# Mutating a nanobody against a MurR/RpiR family regulator

The nanobody covers a patch of helices and loops on a MurR/RpiR family transcriptional regulator from the Streptomyces violaceusniger group. This surface mixes charged side chains with leucines, a proline and exposed backbone. All structures and binding outcomes described here are computed, not measured.

Target sequence: MAEVGQQRRAVHVEAQQHGAAGAARPPGSLDRPGRGRIHETRRSLRADAFAAAVERLLPAEEVMIFGAGPSGIIAEYLALRLNRLGLKARHTADMGFRLPDALVPLSADDVVAIFAPARLFKEIEVIIDHAEEVGAPVVLITDALGPALGDRVAVTLLATLSASGATRETLGSLAVVDALALAVASQLGERALETSELLARLRGHFLPPNSPHYGRDE

Starting nanobody: QVQLVESGGGSVQAGGSLRLSCAASGTIVYKYNFGWFRQAPGKEREGVAALLSVTGRAYYADSVKGRFTVSLDNAKNTVYLQMNSLKPEDTALYYCAAKRARGDNDENLSDADYWGQGTQVTVSA

Structure prediction before any mutation:
């Protein structure tokens, strides 16, 4: 391994541990069980795996993001966050015979992200097979599928499942989305600001007249 | 698509310094890894430095380690090569090259997609 005086882009995944005193219900609010999941996910992200995921996303021509069911909503959210930063991204939750339409445009310059907490749908295998054929790297965000799929993807990020059931598969994945978006924003710096200014101008079309509106100073 | 324009070359006495610039246009620099190459008369072109733009990792030829530093200014879309303690052996035409980044650690840019026209560096004894 060649070593030079480079700086690792470590994204610190920091979690504040709120040690509930062993009570069956955490003190405070309903958010306590969900908060525990967020802290565990942030703590369990390996710094090198997380950095590798950001390294794959940043140069991508387009990021195609897949998720089934509730993970499809998470995929849409990541696409929104990346687009707001100036990275081209799209999401799909298409299953069955609609999935190929989402895959046809994929090329080696693209990256695929997959939110798959525990269940290995046939669609995930099809996506990985095709991504391998075209040379698009895959970033897998999962709780349980690392052993089955880890050798076939460029990066695996852990997103632990919620114990509470109501948000079972989304809180850990949401924490990963927030961490990725923050790390990408940090790397893009001024270029993310250019996109933010464009967003503010476009939103200006929907503000009442005479409001302070634009982020553009002449 | 991507256009690379080098500048900053010139003549300097041994022990001197120069800073080469490579202005990139037509893309966002983090989508590419960048390299500096040089070719002396009658010699094959050789890699001098590589910068993996996303990670910030830099690689150097043994002959220039400790003397040359490659860096990137995202805001100006420009890659730099700071050359210190120059020797007559550093005399060459210096090229900037860009290769599509894949988020891996591939520092070999000899097959880069885009090349600049080159800027001459001459180091006199």
């Amino acid at each position: 391994m060649a070593e030079v005086g480079q700086q690792r882009r470590a994204v610190h995944v920091e979690a504040q541990q709120h040690g509930a005193a062993g009570a069956a219900r955490p003190p405070g609010s309903l958010d306590r069980p969900g908060r525990g999941r967020i802290h565990e996910t942030r703590r369990s992200l390996r710094a090198d795996a997380f950095a590798a995921a950001v390294e794959r996303l940043l140069p991508a021509e387009e990021v195609m993001i897949f998720g089934a069911g509730p993970s499809g909503i998470i995929a849409e959210y990541l696409a929104l966050r990346l687009n707001r930063l100036g990275l081209k991204a799209r999401h799909t939750a298409d299953m069955g015979f609609r999935l190929p339409d989402a895959l046809v445009p994929l090329s080696a310059d693209d990256v695929v992200a997959i939110f798959a907490p525990a269940r290995l749908f046939k669609e995930i295998e099809v996506i990985i097979d095709h991504a391998e054929e075209v040379g698009a790297p895959v970033v897998l965000i999962t709780d349980a599928l690392g052993p089955a799929l880890g050798d076939r993807v460029a990066v695996t990020l852990l997103a632990t499942l919620s114990a509470s059931g109501a948000t079972r598969e989304t809180l850990g994945s949401l924490a990963v989305v927030d961490a990725l978006a923050l790390a990408v924003a940090s790397q893009l710096g001024e270029r993310a600001l250019e996109t933010s200014e464009l967003l503010a101008r476009l939103r200006g079309h929907f503000l009442p007249p005479n409001s302070p509106h634009y982020g553009r100073d002449e | 698509q991507v256009q690379l324009v080098e500048s900053g070359g010139g003549s300097v006495q041994a022990g001197g310094s120069l800073r080469l610039s490579c202005a990139a246009s037509g893309t966002i620099v983090y989508k590419y890894n960048f390299g500096w190459f040089r070719q002396a008369p009658g010699k094959e072109r050789e890699g001098v430095a590589a910068l993996l733009s996303v990670t910030g990792r830099a690689y150097y030829a043994d002959s220039v380690k400790g003397r040359f530093t490659v860096s990137l200014d995202n805001a100006k879309n420009t890659v730099y090569l700071q050359m210190n303690s120059l020797k007559p052996e550093d005399t060459a035409l210096y090229y900037c090259a860009a290769k599509r980044a894949r988020g891996d650690n591939d520092e070999n840019l000899s097959d880069a997609d885009y090349w600049g026209q080159g800027t001459q560096v001459t180091v006199s004894a």

Residues are numbered sequentially along each chain, not by an antibody scheme. Initially, the binder's CDR1 loop lays Tyr30 against target leucines and pairs Lys31 with target Glu61. CDR2 rests against target Glu55, while Arg100 and Arg102 of CDR3 reach target Asp109. Every mutation is in the binder, and the starting design is the first running best.

## 1. p.Val54Thr and p.Arg100Lys

This mutant, changed in CDR2 and CDR3, scores far below the starting design. Binder Val54 lies against target Glu55, Leu58 and Pro59, while binder Arg100 hydrogen-bonds to the target's Pro59 backbone and forms salt bridges with its Glu61 and Asp109. Threonine adds polarity and lysine offers fewer hydrogen-bond donors. Either could matter, but the mutant cannot be placed reliably on the target.

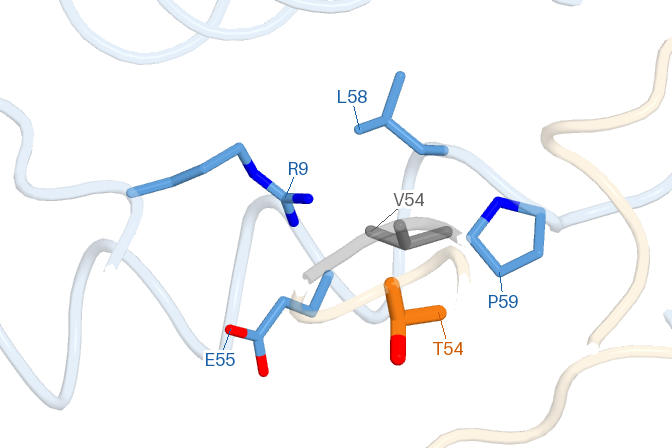
p.Val54Thr overlaid on the earlier pose, with the old side chain gray, the new one orange, and target Arg9, Glu55, Leu58 and Pro59 blue. Dashes in these pictures mark polar contacts in a single prediction; the text counts only contacts that most of the models share.

## 2. p.Val29Trp

Tryptophan at this CDR1 position is predicted to improve binding and is carried forward. Valine makes no lasting target contact, whereas the larger ring grazes target Gln187 and Arg191, and the pose shifts. Extra reach may help, although such light contact hardly explains the gain.

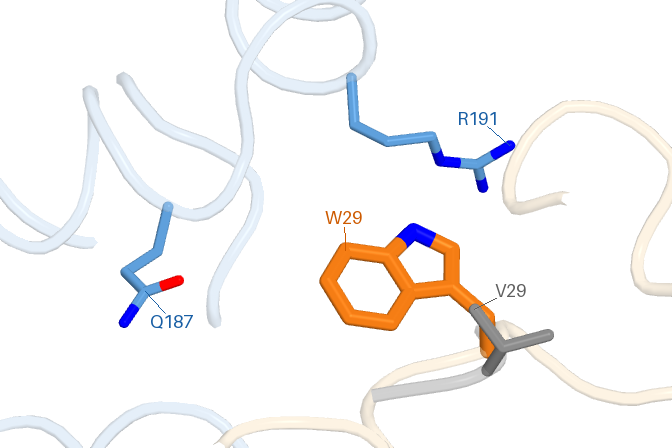
p.Val29Trp with target Gln187 and Arg191.

## 3. p.Ile28Glu and p.Tyr30Arg

The calculation favors this CDR1 pair, and both mutations join the running best. Binder Ile28 rests against target Arg191, which Glu28 only brushes despite its opposite charge. Binder Tyr30 lies against target Leu58, Leu87 and Leu188; Arg30 keeps the Leu58 contact and hydrogen-bonds to that residue's backbone. In the shifted pose, binder Arg100 also regains its packing against target Asp109. The backbone bond is a plausible benefit, but neither mutation is tested alone.

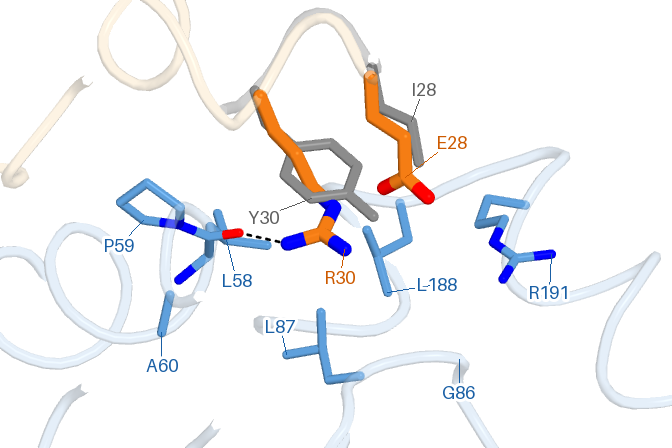
p.Ile28Glu and p.Tyr30Arg near target Leu58, Leu87, Leu188 and Arg191, with the old binder overlaid on the new pose.

## 4. p.Arg100Ile

Isoleucine at this CDR3 site is predicted to impair binding severely. No dependable pose emerges. A short hydrocarbon side chain can neither pair with target Glu61 and Asp109 nor donate a hydrogen bond to the target's Pro59 backbone, which suggests that arginine's polar contacts anchor the loop.

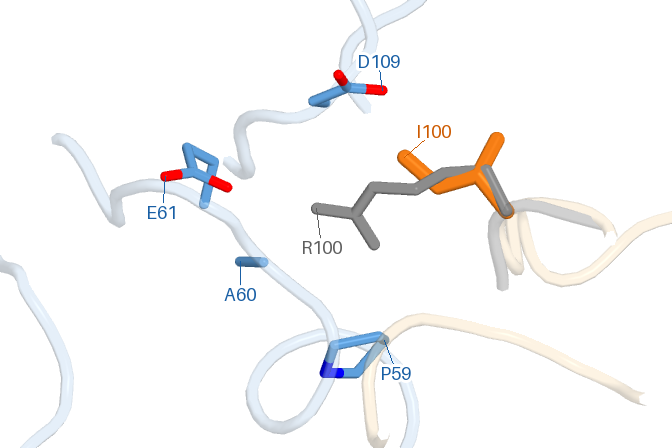
p.Arg100Ile overlaid on the earlier pose, with target Pro59, Glu61 and Asp109.

## 5. p.Arg30Leu and p.Leu109Phe

Together, these CDR1 and CDR3 mutations are strongly disfavored by the calculation, and the binder's placement becomes uncertain. Leucine cannot reproduce the side-chain hydrogen bond from binder Arg30 to the target's Leu58 backbone. Binder Leu109 bonds to target Gln7 through its own backbone, which phenylalanine could do in principle, though its bulk might disturb the loop. The effects cannot be separated.

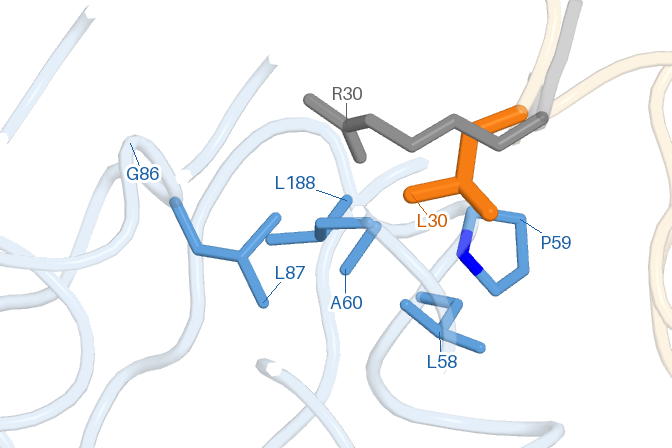
p.Arg30Leu overlaid on the earlier pose, with target Leu58, Leu87 and Leu188.

## 6. p.Arg100Gln and p.Asp104His

This CDR3 double mutant scores far below the running best. It yields no trustworthy pose. Glutamine can hydrogen-bond but lacks the charge that binder Arg100 offers target Glu61 and Asp109. Binder Asp104 only skims target Arg56, yet its replacement may contribute too.

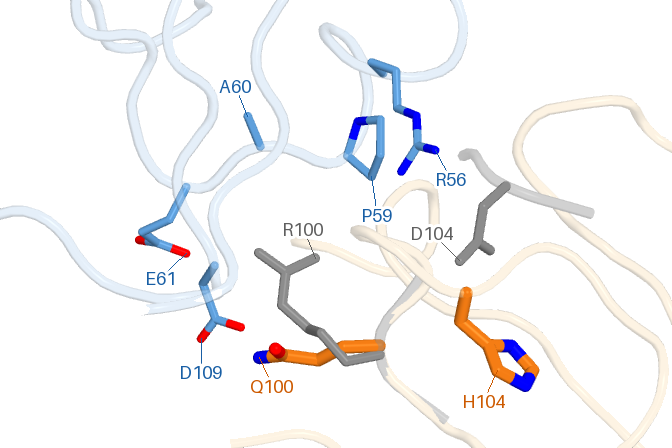
p.Arg100Gln and p.Asp104His overlaid on the earlier pose, with target Arg56, Glu61 and Asp109.

## 7. p.Arg102Val

The calculation heavily disfavors valine at this CDR3 position. Binder Arg102 bonds through its backbone to target Arg56, hydrogen-bonds to the target's Ala108 backbone and forms a salt bridge with target Asp109. Valine instead sits against target Pro59, Ala60, Asp109 and Pro137 in a different pose. Nonpolar packing appears to be a poor substitute for those polar links.

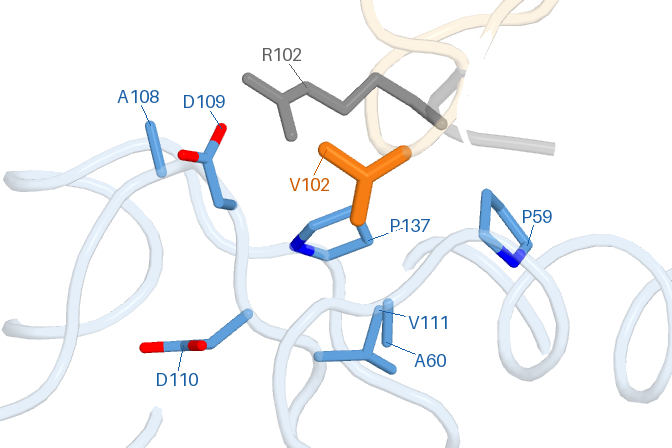
p.Arg102Val near target Pro59, Ala108, Asp109 and Pro137, with the old binder overlaid on the new pose.

## 8. p.Arg100His and p.Asp104Gln

These CDR3 mutations are predicted to impair binding greatly. The mutant has no reliable pose to inspect. Histidine is shorter than arginine and mostly neutral, so it probably suits target Glu61 and Asp109 less well. Glutamine meanwhile removes a negative charge near target Arg56.

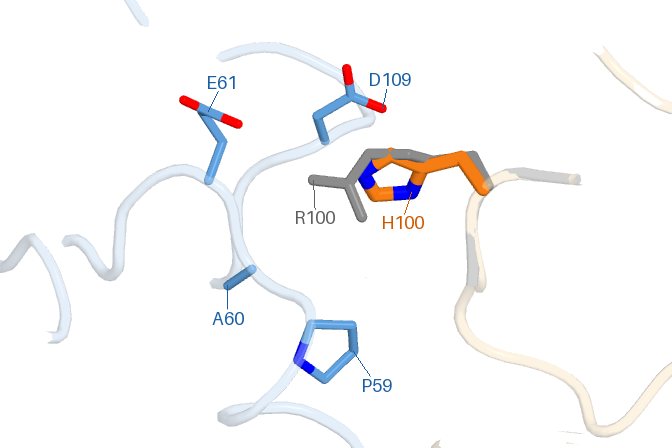
p.Arg100His overlaid on the earlier pose, with target Pro59, Glu61 and Asp109.

## 9. p.Arg100His

On its own, this CDR3 mutation also scores far below the running best. Binder His100 keeps the bond to the target's Pro59 backbone, hydrogen-bonds to target Glu61 and touches both that residue and target Asp109, but the salt bridges disappear. The shifted pose adds packing between binder Arg30, Lys31 and Val54 and target Leu188, Glu61 and Pro59, respectively. The added contact does not seem to repay the lost charge pairing.

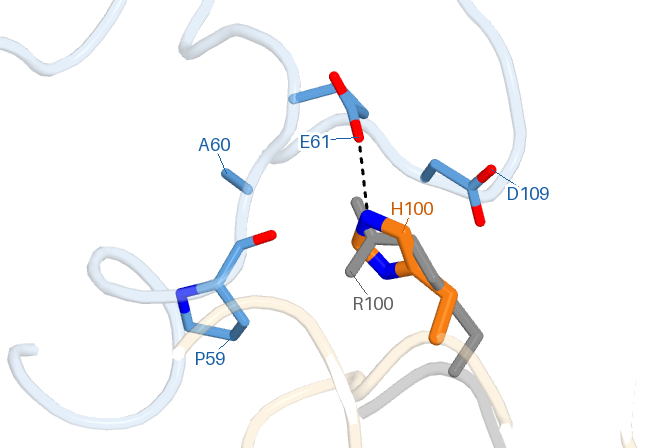
p.Arg100His with target Pro59, Ala60, Glu61 and Asp109.

## 10. p.Val54Ile and p.Arg102Lys

This conservative pair in CDR2 and CDR3 is strongly disfavored by the calculation. In a different pose, binder Ile54 touches target Leu58 and Pro59, where valine touches Glu55 and Leu58. Binder Lys102 retains the links to target Arg56 and Asp109 but loses the bond to the target's Ala108 backbone. Isoleucine's added bulk, lysine's shorter reach or both could be responsible.

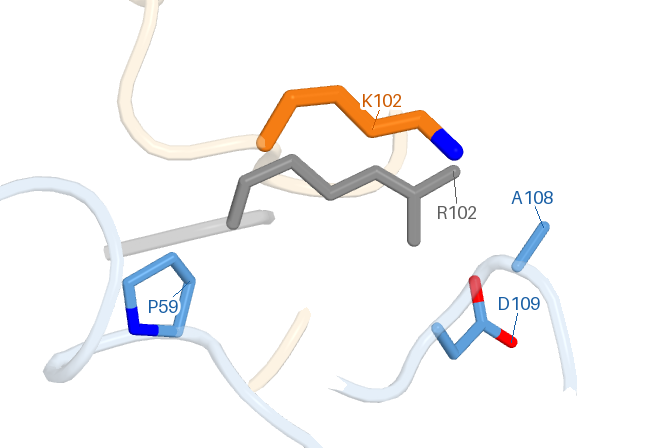
p.Arg102Lys near target Pro59, Ala108 and Asp109, with the old binder overlaid on the new pose.

## 11. p.Tyr59Glu and p.Ser110Tyr

With these CDR2 and CDR3 mutations, the design scores far below the running best. Neither original residue steadily contacts the target, nor does binder Glu59, and binder Tyr110 merely grazes target Met1. As the pose shifts, binder Arg30 gains a bond to the target's Ala60 backbone and binder Arg102 settles against target Ala108, but binder Arg100 loses its salt bridge to target Glu61. That indirect loss may explain the result.

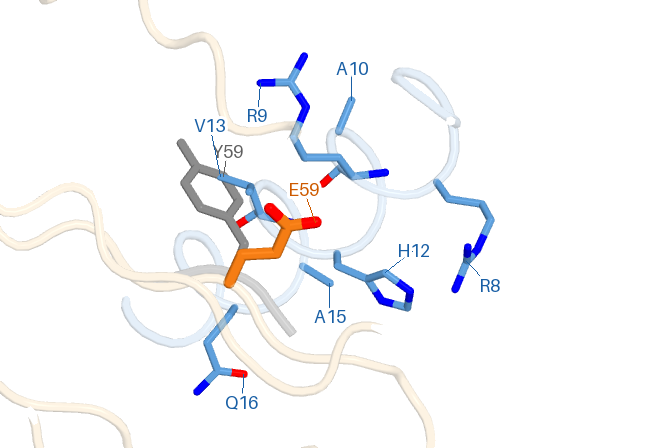
p.Tyr59Glu with target Arg8, Arg9, His12 and Gln16.

## 12. p.Arg102Lys and p.Ser110Arg

Combining these CDR3 mutations is predicted to impair binding sharply. The pose shifts, and this time binder Lys102 keeps the bonds to target Arg56 and Ala108 but lacks the salt bridge to target Asp109. Binder Arg110, like serine, finds no steady partner. Lysine again looks like an incomplete stand-in for arginine, although neither mutant isolates it.

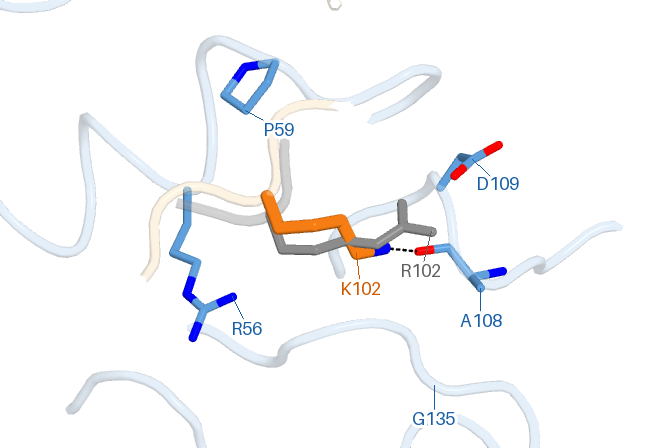
p.Arg102Lys with target Arg56, Ala108 and Asp109.

## 13. p.Tyr59His and p.Asn105Arg

This mutant, changed in CDR2 and CDR3, scores above the running best and replaces it. Binder Asn105 has no stable target contact, whereas Arg105 forms a salt bridge with Glu55 on a target helix. The pose shifts, bringing binder Arg102 snugly against target Ala108. Binder position 59 makes no steady contact before or after. The new charge pair is the likeliest explanation, but a contribution from histidine cannot be excluded.

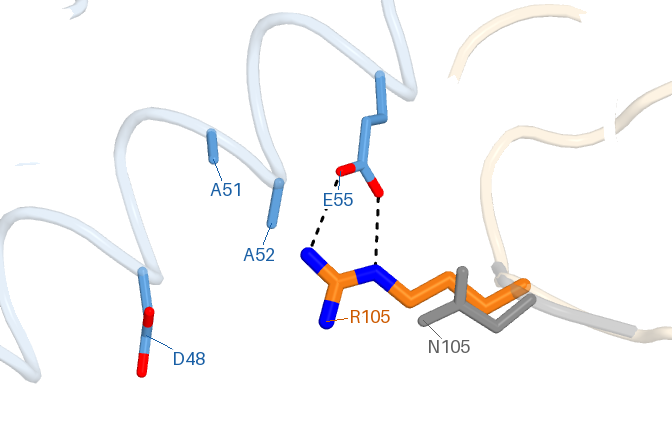
p.Asn105Arg near target Asp48, Ala52 and Glu55, with the old binder overlaid on the new pose.

## 14. p.Lys31Asp

Reversing this CDR1 charge is heavily disfavored by the calculation. Binder Lys31 forms a salt bridge with target Glu61, and aspartate would put one negative charge beside another. Lost attraction and added repulsion are likely causes, though no dependable pose is available to check them.

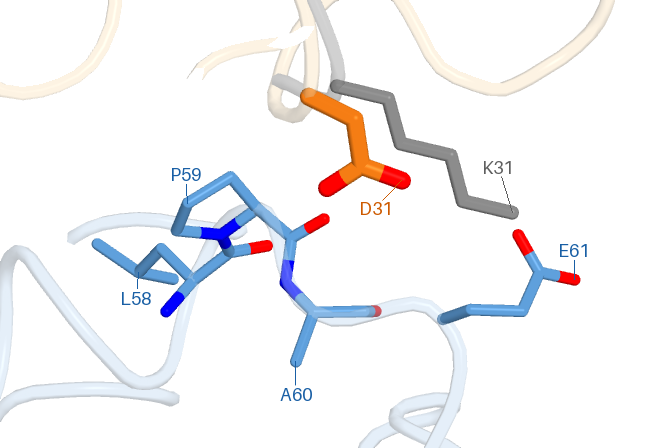
p.Lys31Asp overlaid on the earlier pose, with target Pro59, Ala60 and Glu61.

## 15. p.Arg100Tyr and p.Asp104Glu

This CDR3 pair scores far below the running best, with its position on the target unresolved. Glutamate preserves the binder's negative charge near target Arg56, while tyrosine cannot form the salt bridges to target Glu61 and Asp109. Given the single mutations at binder position 100, losing arginine is the more probable cause.

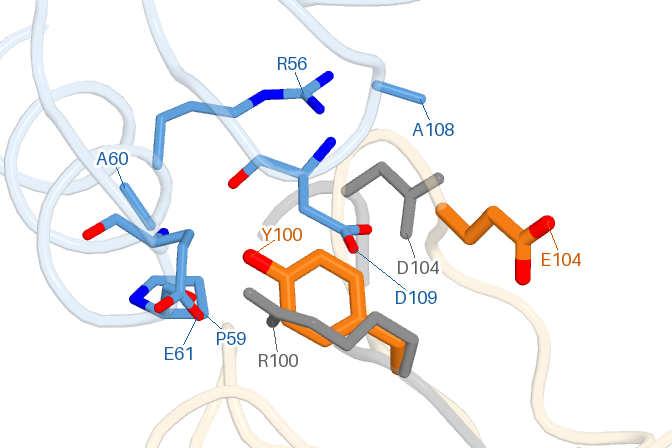
p.Arg100Tyr and p.Asp104Glu overlaid on the earlier pose, with target Arg56, Glu61 and Asp109.

## 16. p.Thr55Ser and p.Gly56Asp

These neighboring CDR2 mutations are predicted to impair binding severely, and no convincing pose is found. Binder Thr55 leans on target Glu55, and serine removes its methyl group. Binder Gly56 has no steady contact, but aspartate there could restrict the loop's backbone or repel target Glu55. These possibilities remain unseparated.

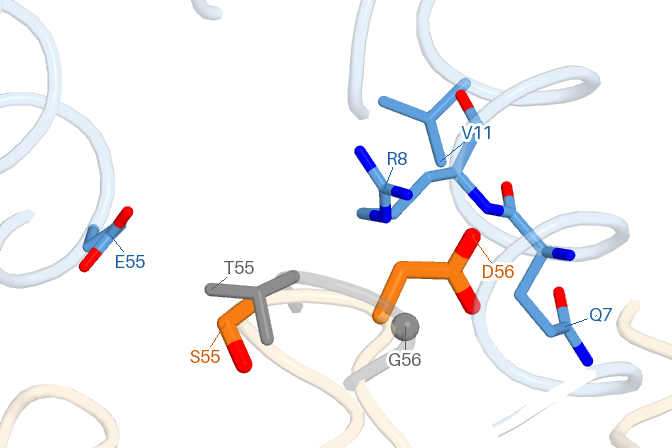
p.Thr55Ser and p.Gly56Asp overlaid on the earlier pose, with target Gln7, Arg8, Val11 and Glu55.

## The resulting design and what the target favors

The overall best is mutant 13, carrying p.Ile28Glu, p.Val29Trp, p.Tyr30Arg, p.Tyr59His and p.Asn105Arg. It scores far above the starting design, and its interface is predicted with moderate confidence.

Final nanobody: QVQLVESGGGSVQAGGSLRLSCAASGTEWRKYNFGWFRQAPGKEREGVAALLSVTGRAHYADSVKGRFTVSLDNAKNTVYLQMNSLKPEDTALYYCAAKRARGDRDENLSDADYWGQGTQVTVSA

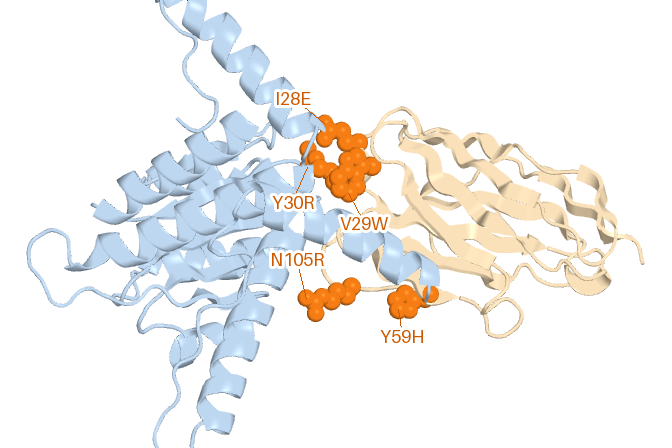
The final complex, with the target pale blue, the binder pale orange and side chains that differ from the start as orange spheres.

The predictions favor a binder that meets the target's acids with long, positive side chains and hydrogen-bonds to its exposed backbone. The clearest case is binder Arg100, which spans target Glu61 and Asp109 while bonding to the target's Pro59 backbone. Binder Lys31 and Arg105 pair with target Glu61 and Glu55, respectively, and binder Arg30 and Arg102 reach the target backbone at Leu58 and Ala108. The backbones of binder Arg102 and Gly103 hold target Arg56.

Between these polar anchors, the favored design keeps compact side chains: binder Val54, Thr55 and Ala101 cover target Glu55, Leu58 and Pro59. At the edge, tryptophan is preferred to valine at binder position 29.

The predictions argue against replacing binder Arg100 or Arg102, placing an acid at binder position 31, or trading polar links for more packing. Lysine in place of those arginines and changes at binder positions 54 to 56 also warrant caution, although that evidence comes only from double mutants.